User: The target is a PadR N-terminal domain-containing transcription regulator from the Terrabacteria group.

Target sequence: MEYCVLATIGDGEMYGLDIANGLQRRGLLTSEGTLYPLLARLRRNGLVKTSWRESSQGAPRRYYTLTESGQQSLAAFAEVWETFSASVTDTLNSTTGGTP

Starting binder: SFLSLAARYDDGERREIRRRVDAKAAGKPEEVREYMRDLKFSLLEVLEDAKNGELSDEQTQRKFDSLTNGPVSDDPAAKEARRLFVEVLRELQ

Predicted structure:
């Protein structure tokens, strides 16, 4: 779940509710209540940094960006996932005999 | 006060705040519910920072003031959402 949040932020800067919406659109988040403590943990662990921005037309908003450590963590995960998912696919193809 | 809410903020209080905001929004038009969701998200983020010492008491109070009395869009749904949100915050005190 942490890596899904980091990937949703990516190279950009995202308002916290937009992170929640992005995860929900992808079916990765069923309750935004689980996101609040996760975002706090990512901040405490130094994987994201934040700033508050005032709005003339709404609530103040917290924006998230990846730190260098967050970028490195995401990149390391993406590399492992690429290899792992390929291996899982190969295994599934071997056990099912290929196409359905 | 809002500062005392921040001082006691934990997982239980987060769930209660979410429940009360969601209950107040129940049955309202979708646009009103969406604005209330935005206010809720911002409130919970302020409380998290205040609990972790990342906002001073003065900064925390200013953000609460912005959430309750700050500018809102001209959209009638945004104004209604703010009104309902303020009612919830009064009930929490």
């Amino acid at each position: 779940m942490e890596y899904c949040v980091l990937a949703t932020i990516g190279d950009g800067e995202m308002y916290g509710l937009d992170i929640a919406n992005g995860l929900q659109r992808r079916g990765l988040l069923t309750s935004e209540g689980t996101l609040y403590p996760l975002l706090a943990r990512l901040r405490r662990n130094g994987l994201v940094k934040t700033s508050w921005r005032e709005s003339s037309q709404g609530a103040p908003r917290r924006y998230y960006t990846l730190t260098e450590s967050g970028q490195q963590s995401l990149a390391a995960f993406a590399e492992v996932w690429e290899t792992f998912s390929a291996s899982v696919t190969d295994t599934l193809n071997s056990t099912t005999g290929g196409t359905p | 006060s809002f500062l005392s809410l921040a001082a006691r903020y934990d997982d239980g209080e987060r769930r209660e705040i979410r429940r009360r905001v969601d209950a107040k929004a129940a049955g309202k038009p979708e646009e009103v519910r969406e604005y209330m969701r935005d206010l809720k998200f911002s409130l919970l983020e302020v409380l998290e920072d205040a609990k972790n010492g990342e906002l001073s008491d003065e900064q925390t109070q200013r953000k609460f003031d912005s959430l309750t009395n700050g500018p809102v869009s001209d959209d009638p749904a945004a104004k209604e959402a703010r009104r309902l949100f303020v009612e919830v915050l009064r009930e929490l005190q």

Advisor: All structures and binding changes here are computational predictions rather than measurements.

User: Binder S42 hydrogen-bonds to the backbone of target P60, and binder K63 rests on target W52. Could S42K with K63L tighten the hold?

Advisor: No, the predicted hold is looser, so the starting design stays. No reliable placement emerges, though lysine may be too long to replace serine's close backbone bond.

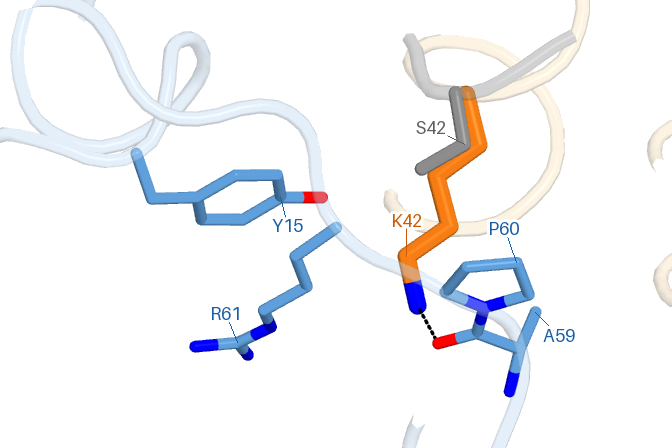
S42K near target Y15, P60 and R61, with the old side chain gray, the new orange and target residues blue. Dashes in these pictures mark polar contacts in a single prediction; the text follows the consensus of the predictions, so the two can differ.

User: Binder R14 bonds to target G33's backbone and lies against Y36 and P37. Binder D49 pairs with target R43 and R62, and binder P71 touches target S56. How would R14K, D49N and P71M fare?

Advisor: Likely far worse than the start. The binding arrangement is uncertain, leaving the cause unclear.

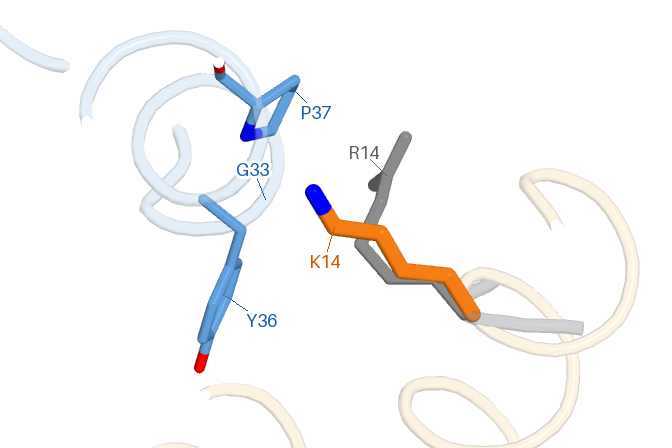
R14K, overlaid on the earlier pose, near target G33, Y36 and P37.

User: Suppose K63L alone were introduced, facing target W52. What would happen to binding?

Advisor: It would likely improve, making this the best design so far. Leucine contacts target W52 and P60, whose rings probably suit a nonpolar neighbor. This implicates S42K in the earlier loss.

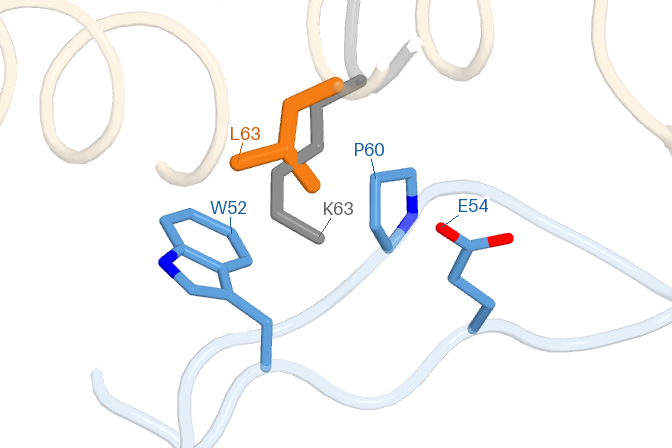
K63L near target W52, E54 and P60.

User: Binder K40 forms a salt bridge with target E32, binder E54 forms one with target R43, and binder S42 bonds to target P60. Could K40L, S42A and E54R tighten the hold?

Advisor: No, the predicted hold is far looser, with no dependable pose. Each substitution removes a polar partner, and E54R could also repel target R43.

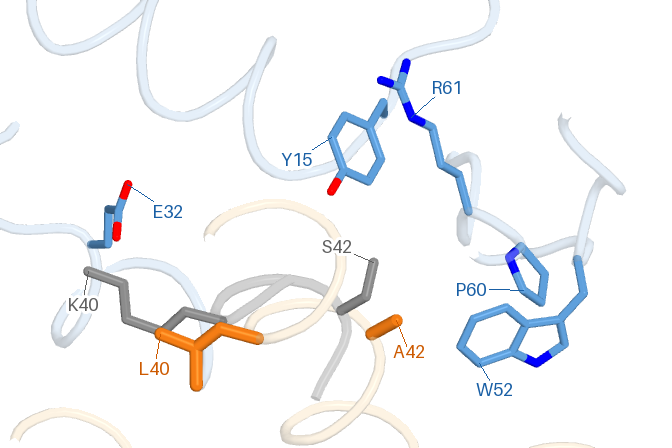
S42A and K40L near target Y15, E32 and P60.

User: Binder L44, E48 and E54 contact target Y36, A40 and R43, respectively. How would L44E, E48K and E54V fare?

Advisor: Likely far worse than the best design so far. The pose is unresolved, but a charge against target Y36 and the loss of an acid beside R43 are plausible costs.

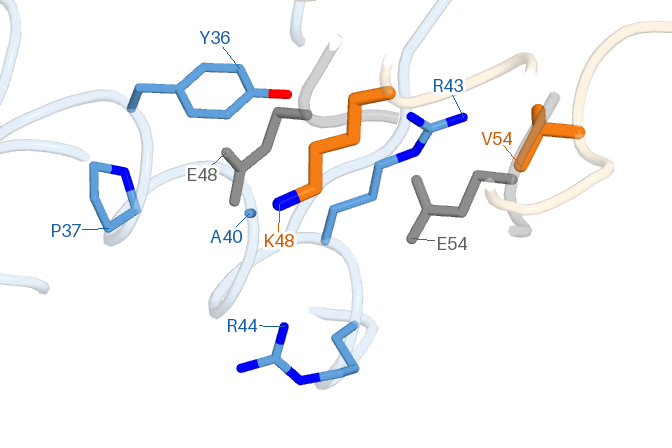
E48K and E54V near target Y36, A40 and R43.

User: Binder N52 grazes target A40 and R44, while binder R62 pairs with target E54. Suppose we introduce N52G and R62T?

Advisor: Predicted binding changes little, so neither is kept. Neither new residue makes lasting target contact, suggesting the old contacts are dispensable here.

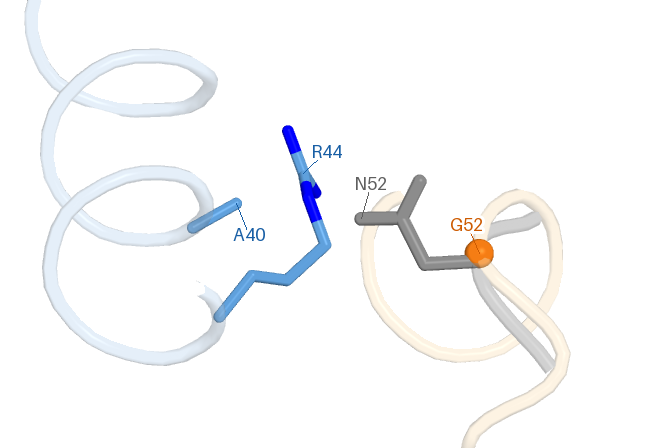
N52G near target A40 and R44.

User: Binder R14 meets target G33, Y36 and P37, binder R62 pairs with target E54, and binder L67 touches target P60. Could R14E, R62V and L67Q tighten the hold?

Advisor: No, the modelled hold is far looser. Binder Q67 still reaches target P60, but V62 loses its partner and E14 only brushes target G33 and Y36. Since the previous candidate tolerates losing binder R62, I suspect R14E, though it isn't isolated.

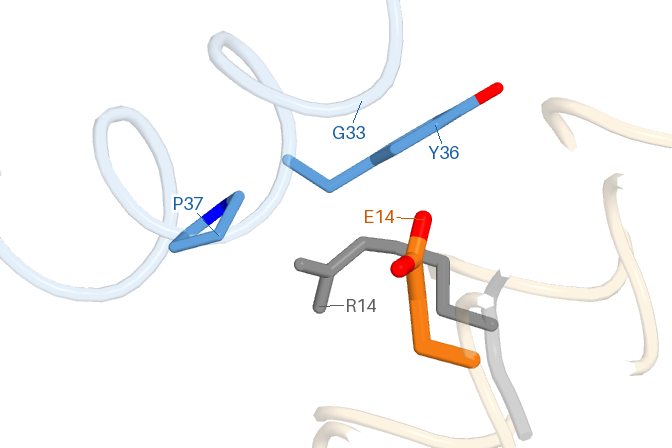
R14E near target G33, Y36 and P37.

User: Binder R18 lies against target G33, and binder D49 bridges target R43 and R62. How would R18L with D49A fare?

Advisor: Likely better, and both carry forward. Binder L18 and A49 touch the target only lightly, but binder E54 gains a salt bridge to target R62, and binder F41 reaches target L35. Neighbors may settle better, offsetting the lost bridges.

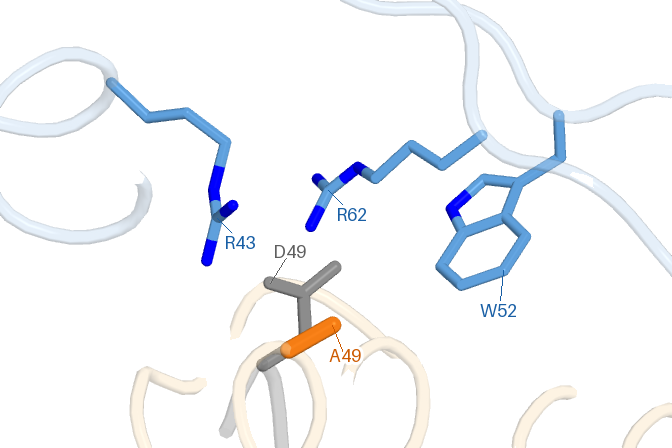
D49A near target R43, W52 and R62.

User: Binder D38 packs against and bonds to target Y15 and pairs with R61. Suppose we combine D38E with R14K, at the position facing target G33, Y36 and P37?

Advisor: Binding would probably weaken sharply. Both keep their polar bonds, but binder K14 loses the packing on target Y36 and P37, and binder E38 loses that on Y15. Shape apparently matters even when charge is preserved.

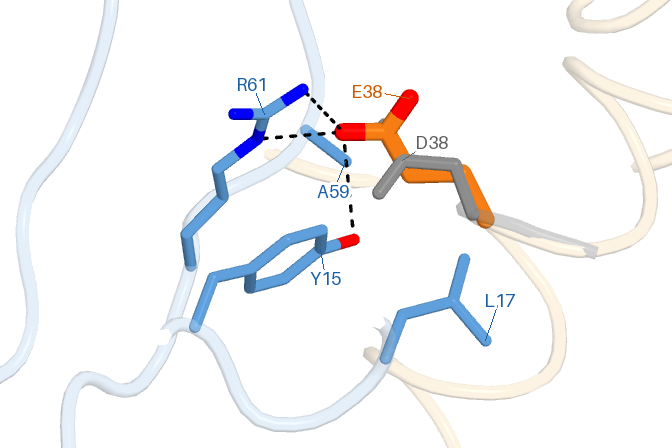
D38E near target Y15, L17 and R61.

User: Could D38S, facing target Y15 and R61, and K40R, facing target E32, tighten the hold?

Advisor: Yes, the predicted hold is tighter, and both are kept. Binder S38 bonds to target Y15 but gives up R61, while binder R40 retains the bridge to target E32. Arginine's broad charged tip may suit that acid, though either substitution could be responsible.

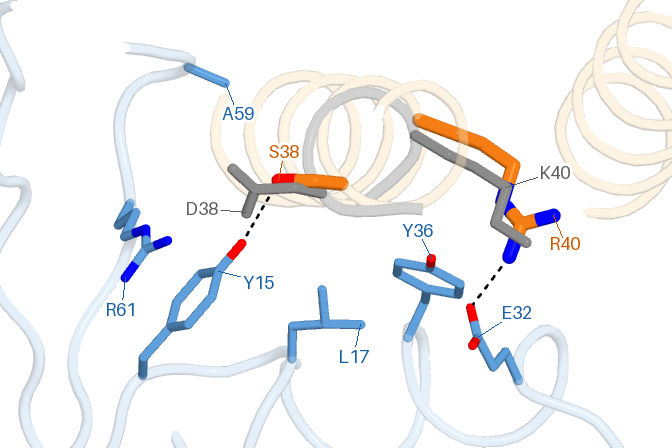
D38S and K40R near target Y15, E32 and R61.

User: Binder F41 nestles against target G16, L17, L35 and Y36, and binder E45 engages target R43, W52, R62 and Y64. How would F41H and E45D fare alongside R14E, facing target Y36?

Advisor: Likely far worse, with no trustworthy pose. Histidine may be too polar for that patch, and aspartate too short to reach target Y64.

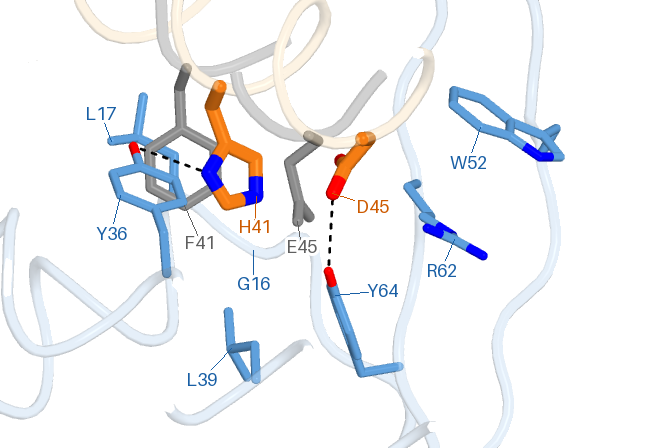
F41H and E45D near target L17, Y36, R62 and Y64.

User: Binder R37 bonds to target N21, Q24 and E32, F41 fills the patch around target L35, and L63 covers target W52 and P60. Suppose we introduce R37Q, F41Y and L63W?

Advisor: Binding would probably weaken greatly. Binder W63 keeps both partners, but Q37 merely touches target L17. Binder Y41 gains target Y15 and a backbone bond to G16 while losing L35. The vanished R37 network is a plausible cause.

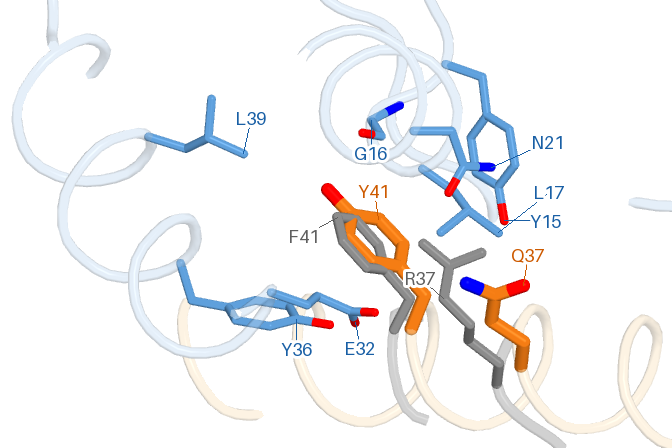
F41Y and R37Q near target G16, L17, N21 and E32.

User: Binder E13 has no stable target contact, L39 skims target A59, and S66 touches target P60. Could E13L, L39F and S66R tighten the hold?

Advisor: Yes, the computed hold is tighter, and all three carry forward. Binder L13 stays uninvolved, F39 packs against target A59, and R66 retains target P60 while adding a salt bridge to target E54. The larger side chains probably grip this target loop better.

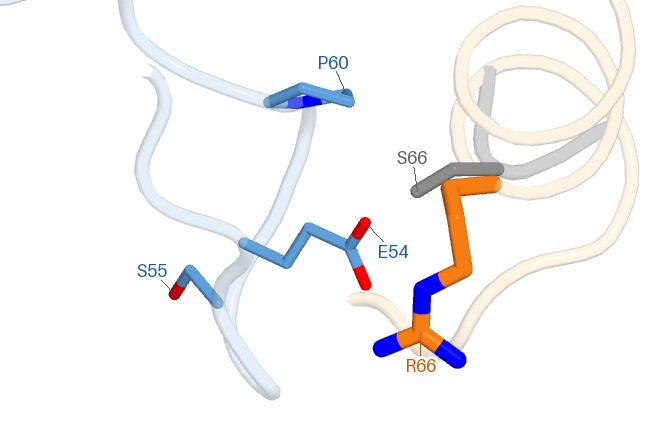
S66R near target E54, S55 and P60.

User: Binder E45 contacts target Y36, R43, R62 and Y64, binder R14 meets target G33, Y36 and P37, and binder R62 pairs with target E54. How would R14V, E45K and R62Q fare?

Advisor: Likely far worse than the best design so far. No convincing pose emerges, but lysine near two target arginines could be repelled.

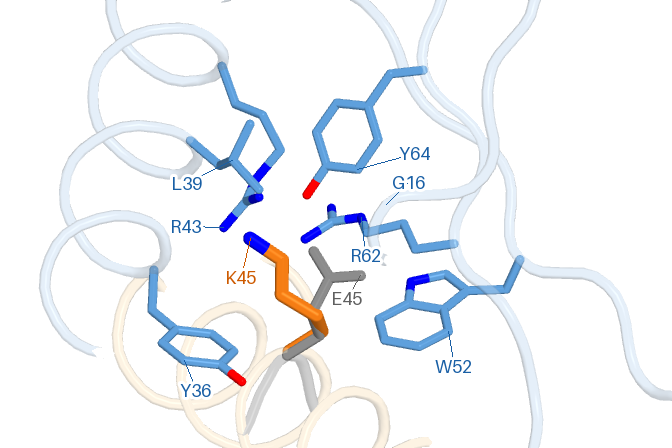
E45K, overlaid on the earlier pose, near target R43, R62 and Y64.

User: Binder E34 and T68 make no consistent target contact. Suppose we introduce E34A and T68V?

Advisor: Probably little change in binding, and neither is kept. Both positions still lack steady contacts, which may explain the tolerance.

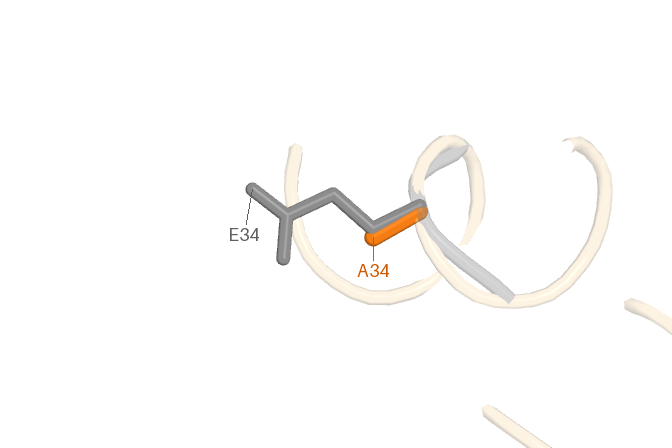
E34A, with no target residue close enough to draw.

User: Binder K28 and T68 lack stable target contacts, and binder N52 grazes target A40. Could K28L, N52Y and T68V tighten the hold?

Advisor: Yes, the predicted hold is tighter, and all three are kept. Binder Y52 packs against target A40 and R44 and hydrogen-bonds to R44, although binder R14 loses its bond to target G33. Binder L28 and V68 remain uninvolved, so tyrosine's reach is the likeliest explanation, though it isn't tested alone.

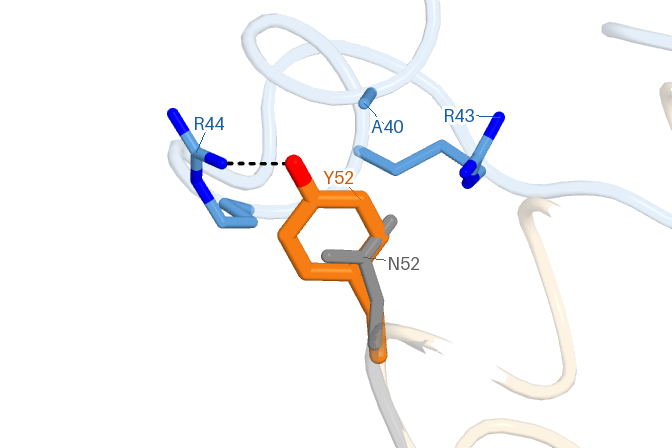
N52Y near target A40, R43 and R44.

User: Which design is best overall?

Advisor: This last candidate, predicted to bind far better than the start: SFLSLAARYDDGLRREILRRVDAKAAGLPEEVREYMRSFRFSLLEVLEAAKYGELSDEQTQRLFDRLVNGPVSDDPAAKEARRLFVEVLRELQ

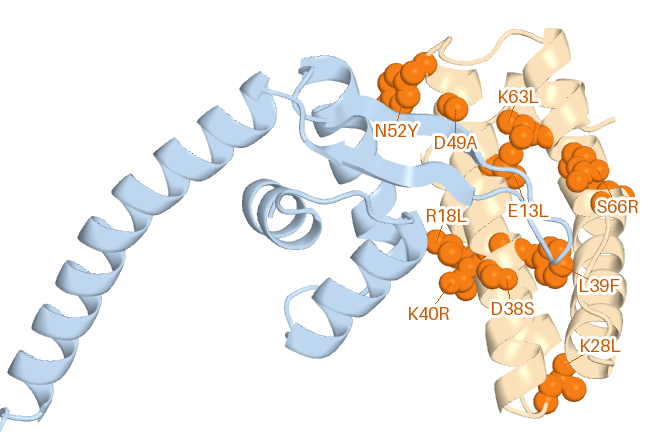
The final complex, with the target pale blue, the binder pale orange and substituted side chains as orange spheres.

User: What does this target want from a binder?

Advisor: The predictions favor nonpolar packing flanked by matched charges, with the binder's third helix carrying most of the interface. Binder F41 and L44 cover the patch around target Y36, while V46 and L63 meet target W52. Binder R37 and R40 complement target E32, binder E45 bonds to target Y64, and binder E54 pairs with target R43 and R62.

Along the target loop, the favored binder residues are F39 for packing, a small S42 for the backbone bond and R66 for target E54. At the edges, they are R14 against target Y36 and Y52 against target R44.

The predictions argue against replacing binder R14, R37, F41, S42, E45 or E54, or putting a charge at 44, although that evidence comes from combined substitutions. Not every salt bridge needs saving: those of binder D38 and D49 disappear as predicted binding improves.